Substitutions in an antibody Fv directed at an ArsR-type domain

The target was an HTH arsR-type domain-containing protein from Formimonas warabiya.

Target sequence: MFASLGNQTRLHVVEFLSRGPASVREIAEGVGIKQSITSQHLAVLQHAGITVCRREGQQHYYSLRGPRIVQILQLAEEFYELNRENLNHLWEGESE

Starting Fv, with heavy (HC) and light (LC) chains each numbered sequentially: VH: EVQLVESGGGLVRPGRSLRLSCTVSGFTFSFWAMSWVRQAPGKGLEWISFINPIALGGTKEYAASVKGRFTISRDDSKNIAYLQMNSLKTEDTAVYYCTRTSITVNEGRYYYTANVWGQGTTVTVSS VL: DIQMTQSPSSLSASVGDRVTITCRTSQDIGDGLAWYQQKPGKAPKLLIFDASSLRTGVPSRFSGSGSGTVFTLTISSLQPEDFAAYYCQQTYSFPYTFGQGTRLEIK

All structures and binding outcomes here were predicted by computation, and none was measured experimentally.

1. HC p.Phe31Ile + HC p.Arg100Gly produced a large predicted loss against the starting Fv, which remained the parent sequence. HC Phe31 had rested against target Glu15, Ser18 and Leu73, and HC Arg100 had formed a salt bridge with target Glu81. The variant could not be placed reliably on the target, and either substitution could have been responsible.

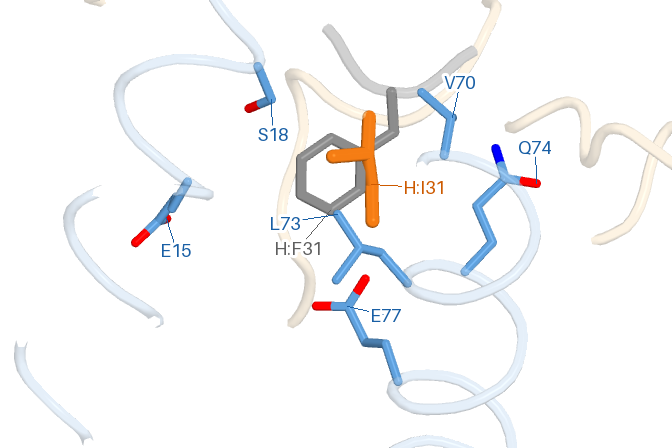
HC p.Phe31Ile near target Glu15, Ser18 and Leu73, with the old side chain gray, the new one orange and target residues blue. These views use one predicted model apiece and draw its polar contacts as dashes; the text counts only contacts that most of the models share.

2. HC p.Ile54Glu left predicted binding essentially unchanged and was not kept. Glutamate lay against target Arg19 as isoleucine had, without forming a salt bridge. This CDR-H2 position apparently did not need a hydrophobic side chain.

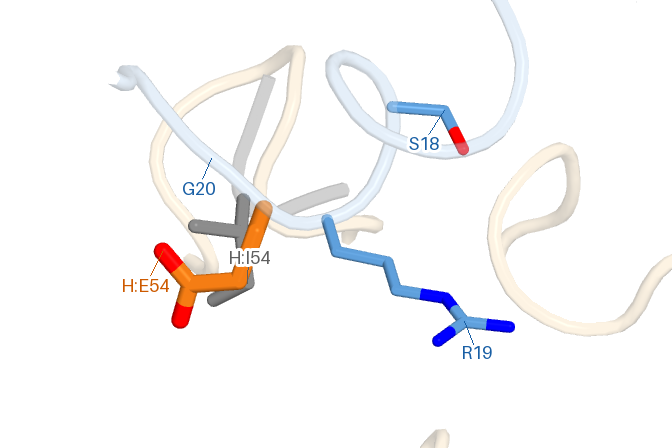
HC p.Ile54Glu beside target Ser18, Arg19 and Gly20.

3. HC p.Pro53Leu + LC p.Asp31Thr gave a better predicted binder, which became the parent sequence. Proline had only grazed target Val70, whereas leucine settled against it, and HC Ile103 gained contact with target Gln71. LC residue 31 made no consistent target contact in either form. Fuller hydrophobic packing was a plausible explanation, although neither substitution was tested alone.

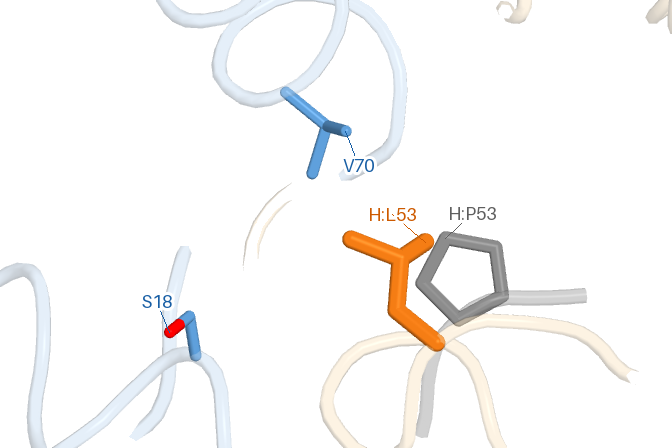
HC p.Pro53Leu with target Ser18 and Val70.

4. With HC p.Ala55Met + HC p.Arg100Tyr, the predicted effect was strongly negative, and the pair was discarded. HC Ala55 had sat against target Ser18, their backbones hydrogen-bonded. Methionine may have crowded that close approach, while tyrosine lacked the charge to pair with target Glu81. No dependable model of the complex emerged to distinguish these possibilities.

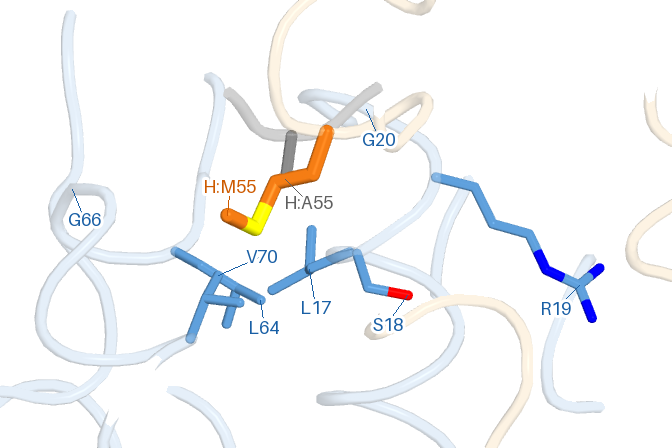
HC p.Ala55Met among target Ser18, Gly20, Leu64 and Val70.

5. HC p.Phe31Leu brought a predicted gain and was carried forward. In the parent sequence, the CDR-H1 phenylalanine had touched target Val14, Glu15, Ser18 and Leu73. Leucine lay against target Leu73 and Gln74 and preserved the backbone hydrogen bond to Gln74, while HC Ile103 gained contact with target Val70. The smaller side chain may have seated the loops more snugly against this helix.

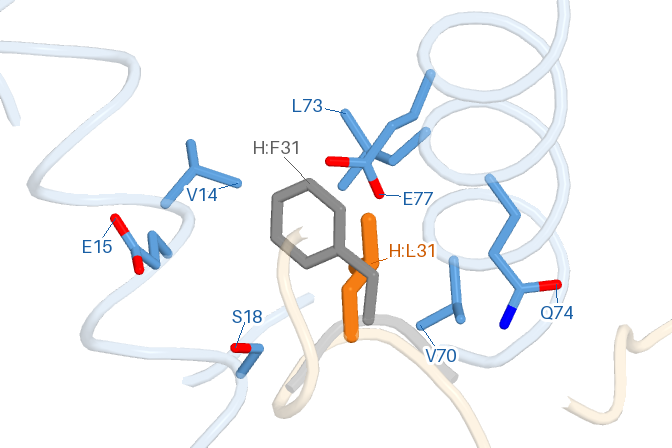
HC p.Phe31Leu with target Val14, Glu15, Ser18, Leu73 and Gln74.

6. The predicted effect of LC p.Gly30Arg was neutral, so the parent sequence stood. Neither residue at this CDR-L1 position engaged the target consistently, which presumably left the added charge without a partner.

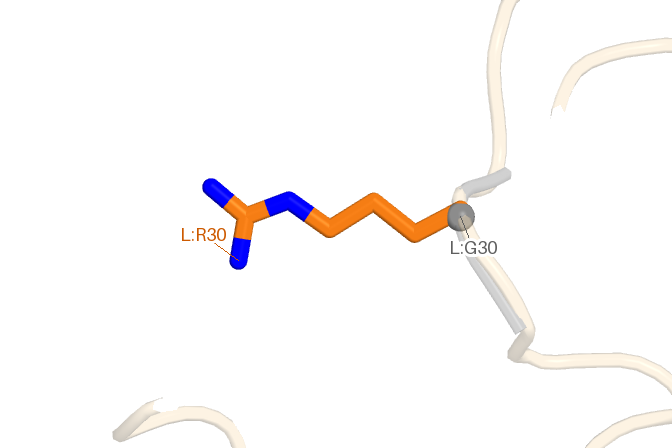
LC p.Gly30Arg, with no target residue near enough to be drawn.

7. HC p.Thr101His + HC p.Ile103Val made a poorer predicted binder and was dropped. HC residue 101 only skimmed target Gln74 in either form. Valine retained isoleucine's contacts with target Val70 and Gln71 and its backbone bond to Gln74, but no longer reached Pro67. Reduced hydrophobic coverage may have mattered, as may the bulkier histidine. A new salt bridge from HC Arg100 to target Glu78 did not compensate.

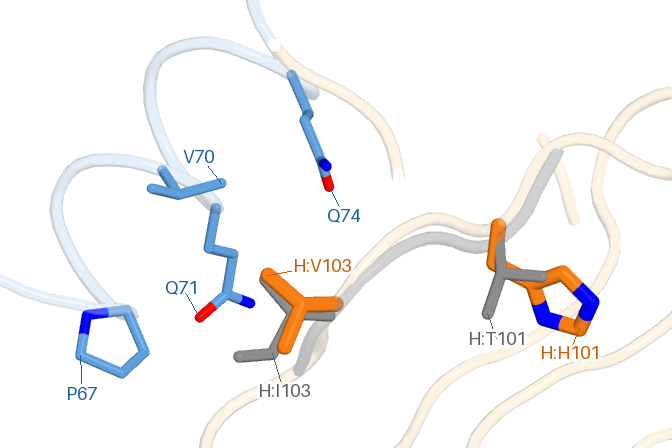
HC p.Thr101His + HC p.Ile103Val with target Pro67, Val70, Gln71 and Gln74.

8. HC p.Ile54Phe + HC p.Leu56Ile yielded neither a predicted gain nor a loss and was not retained. Phenylalanine took over the contact with target Arg19, and isoleucine covered target Pro67 and Val70 as leucine had. The exchange at HC position 56 conserved size and hydrophobicity, probably suiting that nonpolar patch.

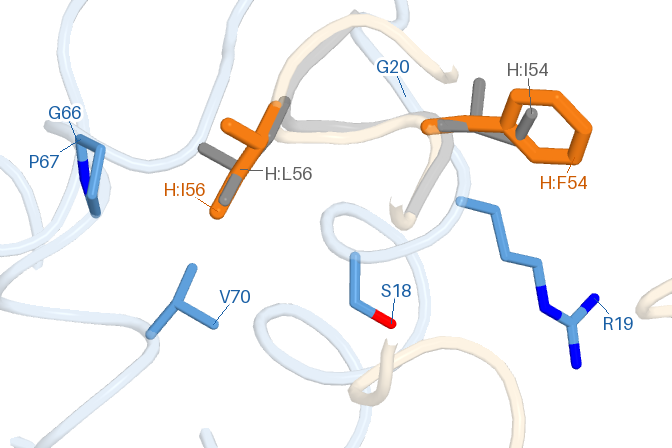
HC p.Ile54Phe + HC p.Leu56Ile near target Arg19, Pro67 and Val70.

9. HC p.Phe27Arg + LC p.Arg55Leu led to a predicted loss, leaving the parent sequence in place. Leucine abolished the salt bridge from LC Arg55 to target Glu78. HC residue 27 remained marginal to the interface, but neighboring HC Thr28 lost its hydrogen bonds to target Glu77. Either disruption could have weakened the modelled hold on this acidic surface.

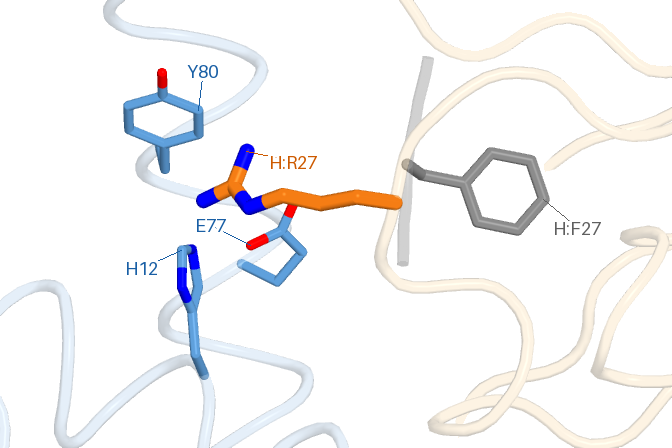
HC p.Phe27Arg near target His12, Glu77 and Tyr80, with the old binder superimposed on the new pose.

10. HC p.Tyr110Thr was about as good a predicted binder as the parent sequence and was not adopted. Tyrosine had leaned on target Pro67, which threonine scarcely reached, while HC Leu56 picked up contact with target Gly66. The aromatic ring in CDR-H3 thus seemed dispensable.

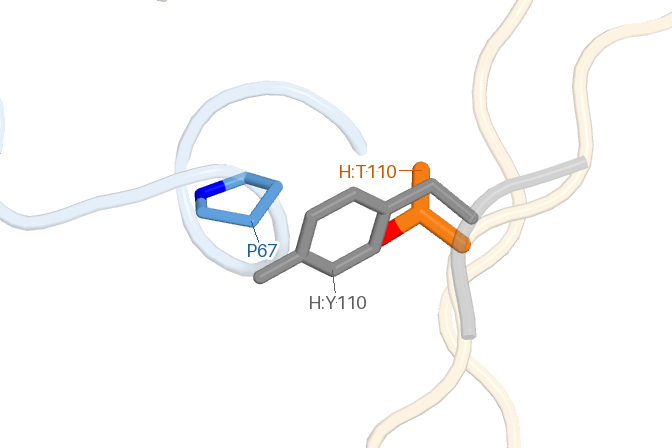
HC p.Tyr110Thr beside target Pro67.

11. HC p.Leu31Glu + HC p.Ile54Asn caused a large predicted loss and was set aside. HC Glu31 kept the contact with target Leu73 and the backbone bond to Gln74, but brought a negative charge close to Glu15 and Glu77. Asparagine stayed against target Arg19 and added a hydrogen bond to its backbone. Given the earlier tolerance at HC position 54, repulsion at position 31 was the likelier cause.

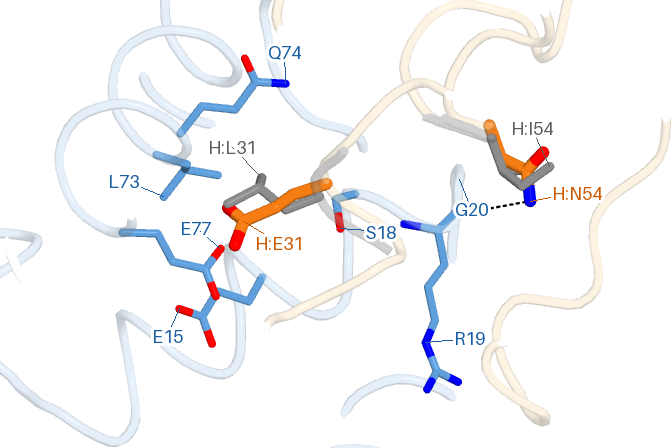
HC p.Leu31Glu + HC p.Ile54Asn with target Glu15, Arg19, Leu73 and Glu77.

12. HC p.Thr28Glu + HC p.Leu53His gave a much poorer predicted binder and was rejected. HC Thr28 had touched target Glu15 and hydrogen-bonded to Glu77, so glutamate there risked repulsion from both. Histidine put a polar ring where leucine had met target Val70. These explanations remained conjectural because the variant had no reliable bound arrangement.

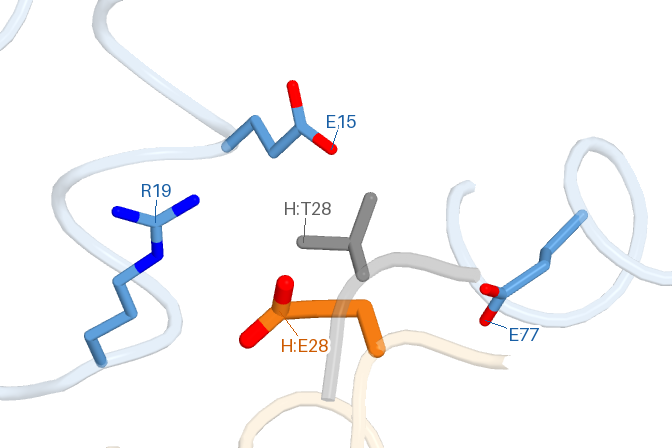
HC p.Thr28Glu near target Glu15, Arg19 and Glu77.

13. For HC p.Arg100Asp + HC p.Tyr110Phe, the predicted effect was strongly negative, and neither was kept. The variant's placement was too uncertain to assign contacts. Aspartate reversed the charge that had paired with target Glu81, whereas phenylalanine merely removed a hydroxyl from the ring beside target Pro67. Charge reversal therefore seemed the more probable cause.

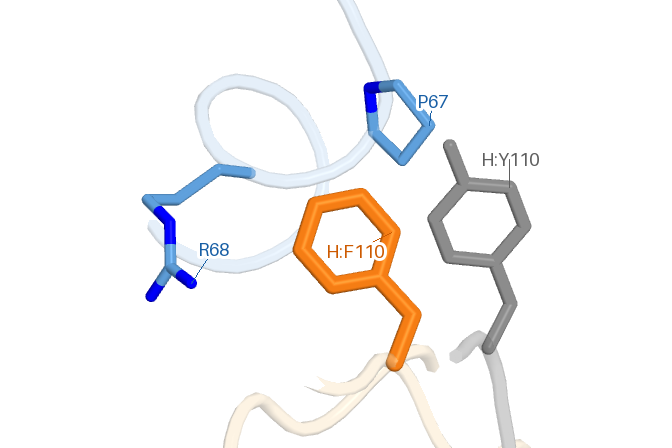
HC p.Tyr110Phe near target Pro67 and Arg68, with the variant superimposed on the earlier design's pose.

14. HC p.Leu56Arg incurred a large predicted loss and was discarded. Leucine had covered target Pro67 and Val70, but arginine retained only the Pro67 contact. Together with the tolerated isoleucine in trial 8, this suggested that the patch favored a compact hydrophobic side chain over a long, charged one.

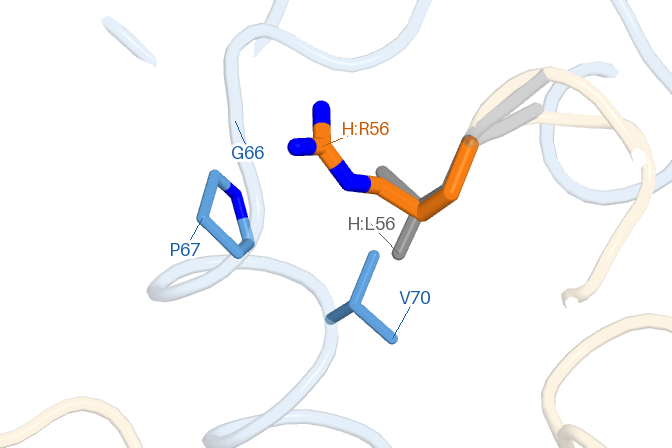
HC p.Leu56Arg with target Gly66, Pro67 and Val70.

15. HC p.Ala55Ile + HC p.Tyr110Arg was a far poorer predicted binder and was not carried forward. Isoleucine touched target Gly20, Leu64 and Val70 in addition to Ser18, but alanine's backbone hydrogen bond to Ser18 disappeared. The extra bulk may have pushed the backbones apart. Arginine kept the contact with target Pro67, although its charge may have been unfavorable near target Arg68.

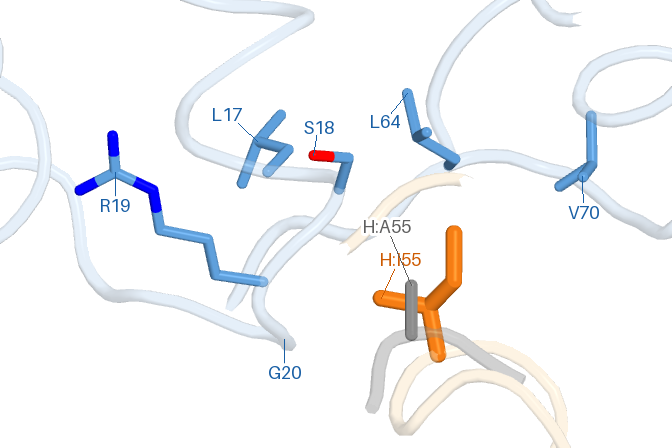
HC p.Ala55Ile among target Ser18, Gly20, Leu64 and Val70.

16. HC p.Ile54Gly + HC p.Tyr110Glu delivered a predicted gain and became the parent sequence. Glycine only brushed target Ser18, Arg19 and Gly20, glutamate maintained contact with target Pro67, and HC Ser30 gained a hydrogen bond to the backbone of target Glu15. Glycine may have let the loop relax, or glutamate may have complemented target Arg68, though no salt bridge appeared. Their contributions could not be separated.

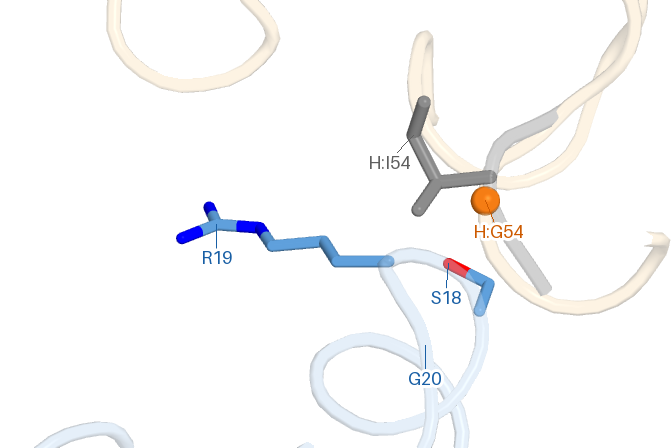
HC p.Ile54Gly beside target Ser18, Arg19 and Gly20.

17. HC p.Phe27Tyr + HC p.Ser30Glu had a negative predicted effect, and the parent sequence was retained. Tyrosine, like phenylalanine, hardly touched target Glu77 and Glu81. Glutamate formed a salt bridge with target Arg19, but gave up serine's hydrogen bonds to target Glu15 and Ser18 and approached the like charge of Glu15. Those costs probably outweighed the new ion pair.

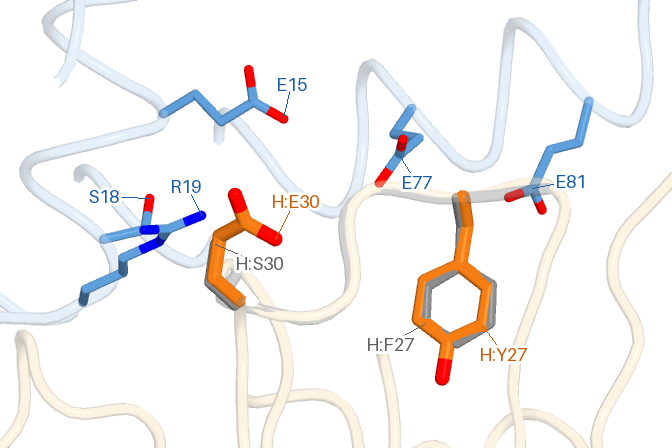
HC p.Phe27Tyr + HC p.Ser30Glu with target Glu15, Ser18, Arg19, Glu77 and Glu81.

18. HC p.Thr28Leu + HC p.Arg100His resulted in a poorer predicted binder and was not kept. Leucine touched target Glu15 and Glu77 without threonine's hydrogen bonds to Glu77. Histidine lost the salt bridge to target Glu81 and found no steady partner. New backbone hydrogen bonds, from HC Glu1 to target Glu81 and HC Gly54 to target Ser18, apparently could not offset these losses.

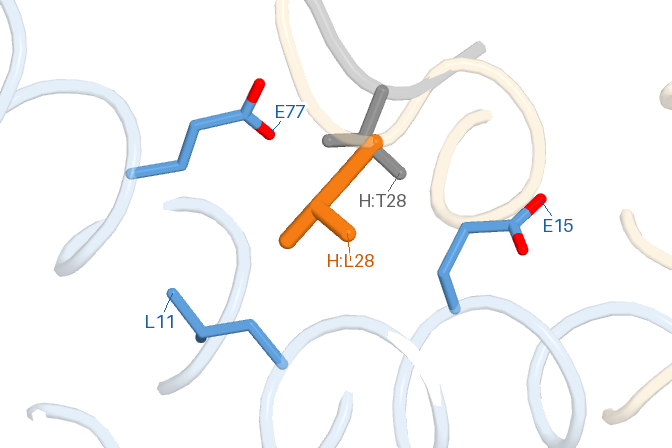
HC p.Thr28Leu near target Leu11, Glu15 and Glu77.

The best design came from trial 16 and carried HC p.Phe31Leu + HC p.Pro53Leu + HC p.Ile54Gly + HC p.Tyr110Glu + LC p.Asp31Thr. It was a far better predicted binder than the starting Fv, with a confidently modelled interface.

Final sequence: VH: EVQLVESGGGLVRPGRSLRLSCTVSGFTFSLWAMSWVRQAPGKGLEWISFINLGALGGTKEYAASVKGRFTISRDDSKNIAYLQMNSLKTEDTAVYYCTRTSITVNEGREYYTANVWGQGTTVTVSS VL: DIQMTQSPSSLSASVGDRVTITCRTSQDIGTGLAWYQQKPGKAPKLLIFDASSLRTGVPSRFSGSGSGTVFTLTISSLQPEDFAAYYCQQTYSFPYTFGQGTRLEIK

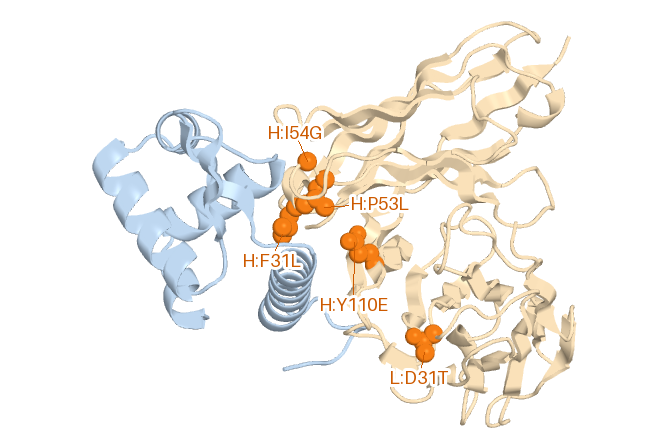
The final complex, with the target pale blue, the binder pale orange and side chains that differ from the start shown as orange spheres.

Against target Pro67, Val70 and Leu73, the predictions favored medium-sized aliphatic side chains: leucine at HC 31 and 53, leucine or isoleucine at HC 56, and isoleucine at HC 103. Near target Ser18 they favored small residues, HC Ser30 and Ala55, that allowed close hydrogen bonding. The target's acidic stretch was matched by hydrogen bonds from HC Thr28 and Trp32 to Glu77, and by salt bridges from LC Arg55 to Glu78 and HC Arg100 to Glu81. HC positions 54 and 110 tolerated more variety, with glycine and glutamate the favored pair.

The predictions argued against arginine at HC 56, acidic residues at HC 28, 30, 31 or 100, added bulk at HC 55, and removal of either salt-bridging arginine. Of these cautions, only the first rested on a substitution tested alone; the others were inferred from pairs.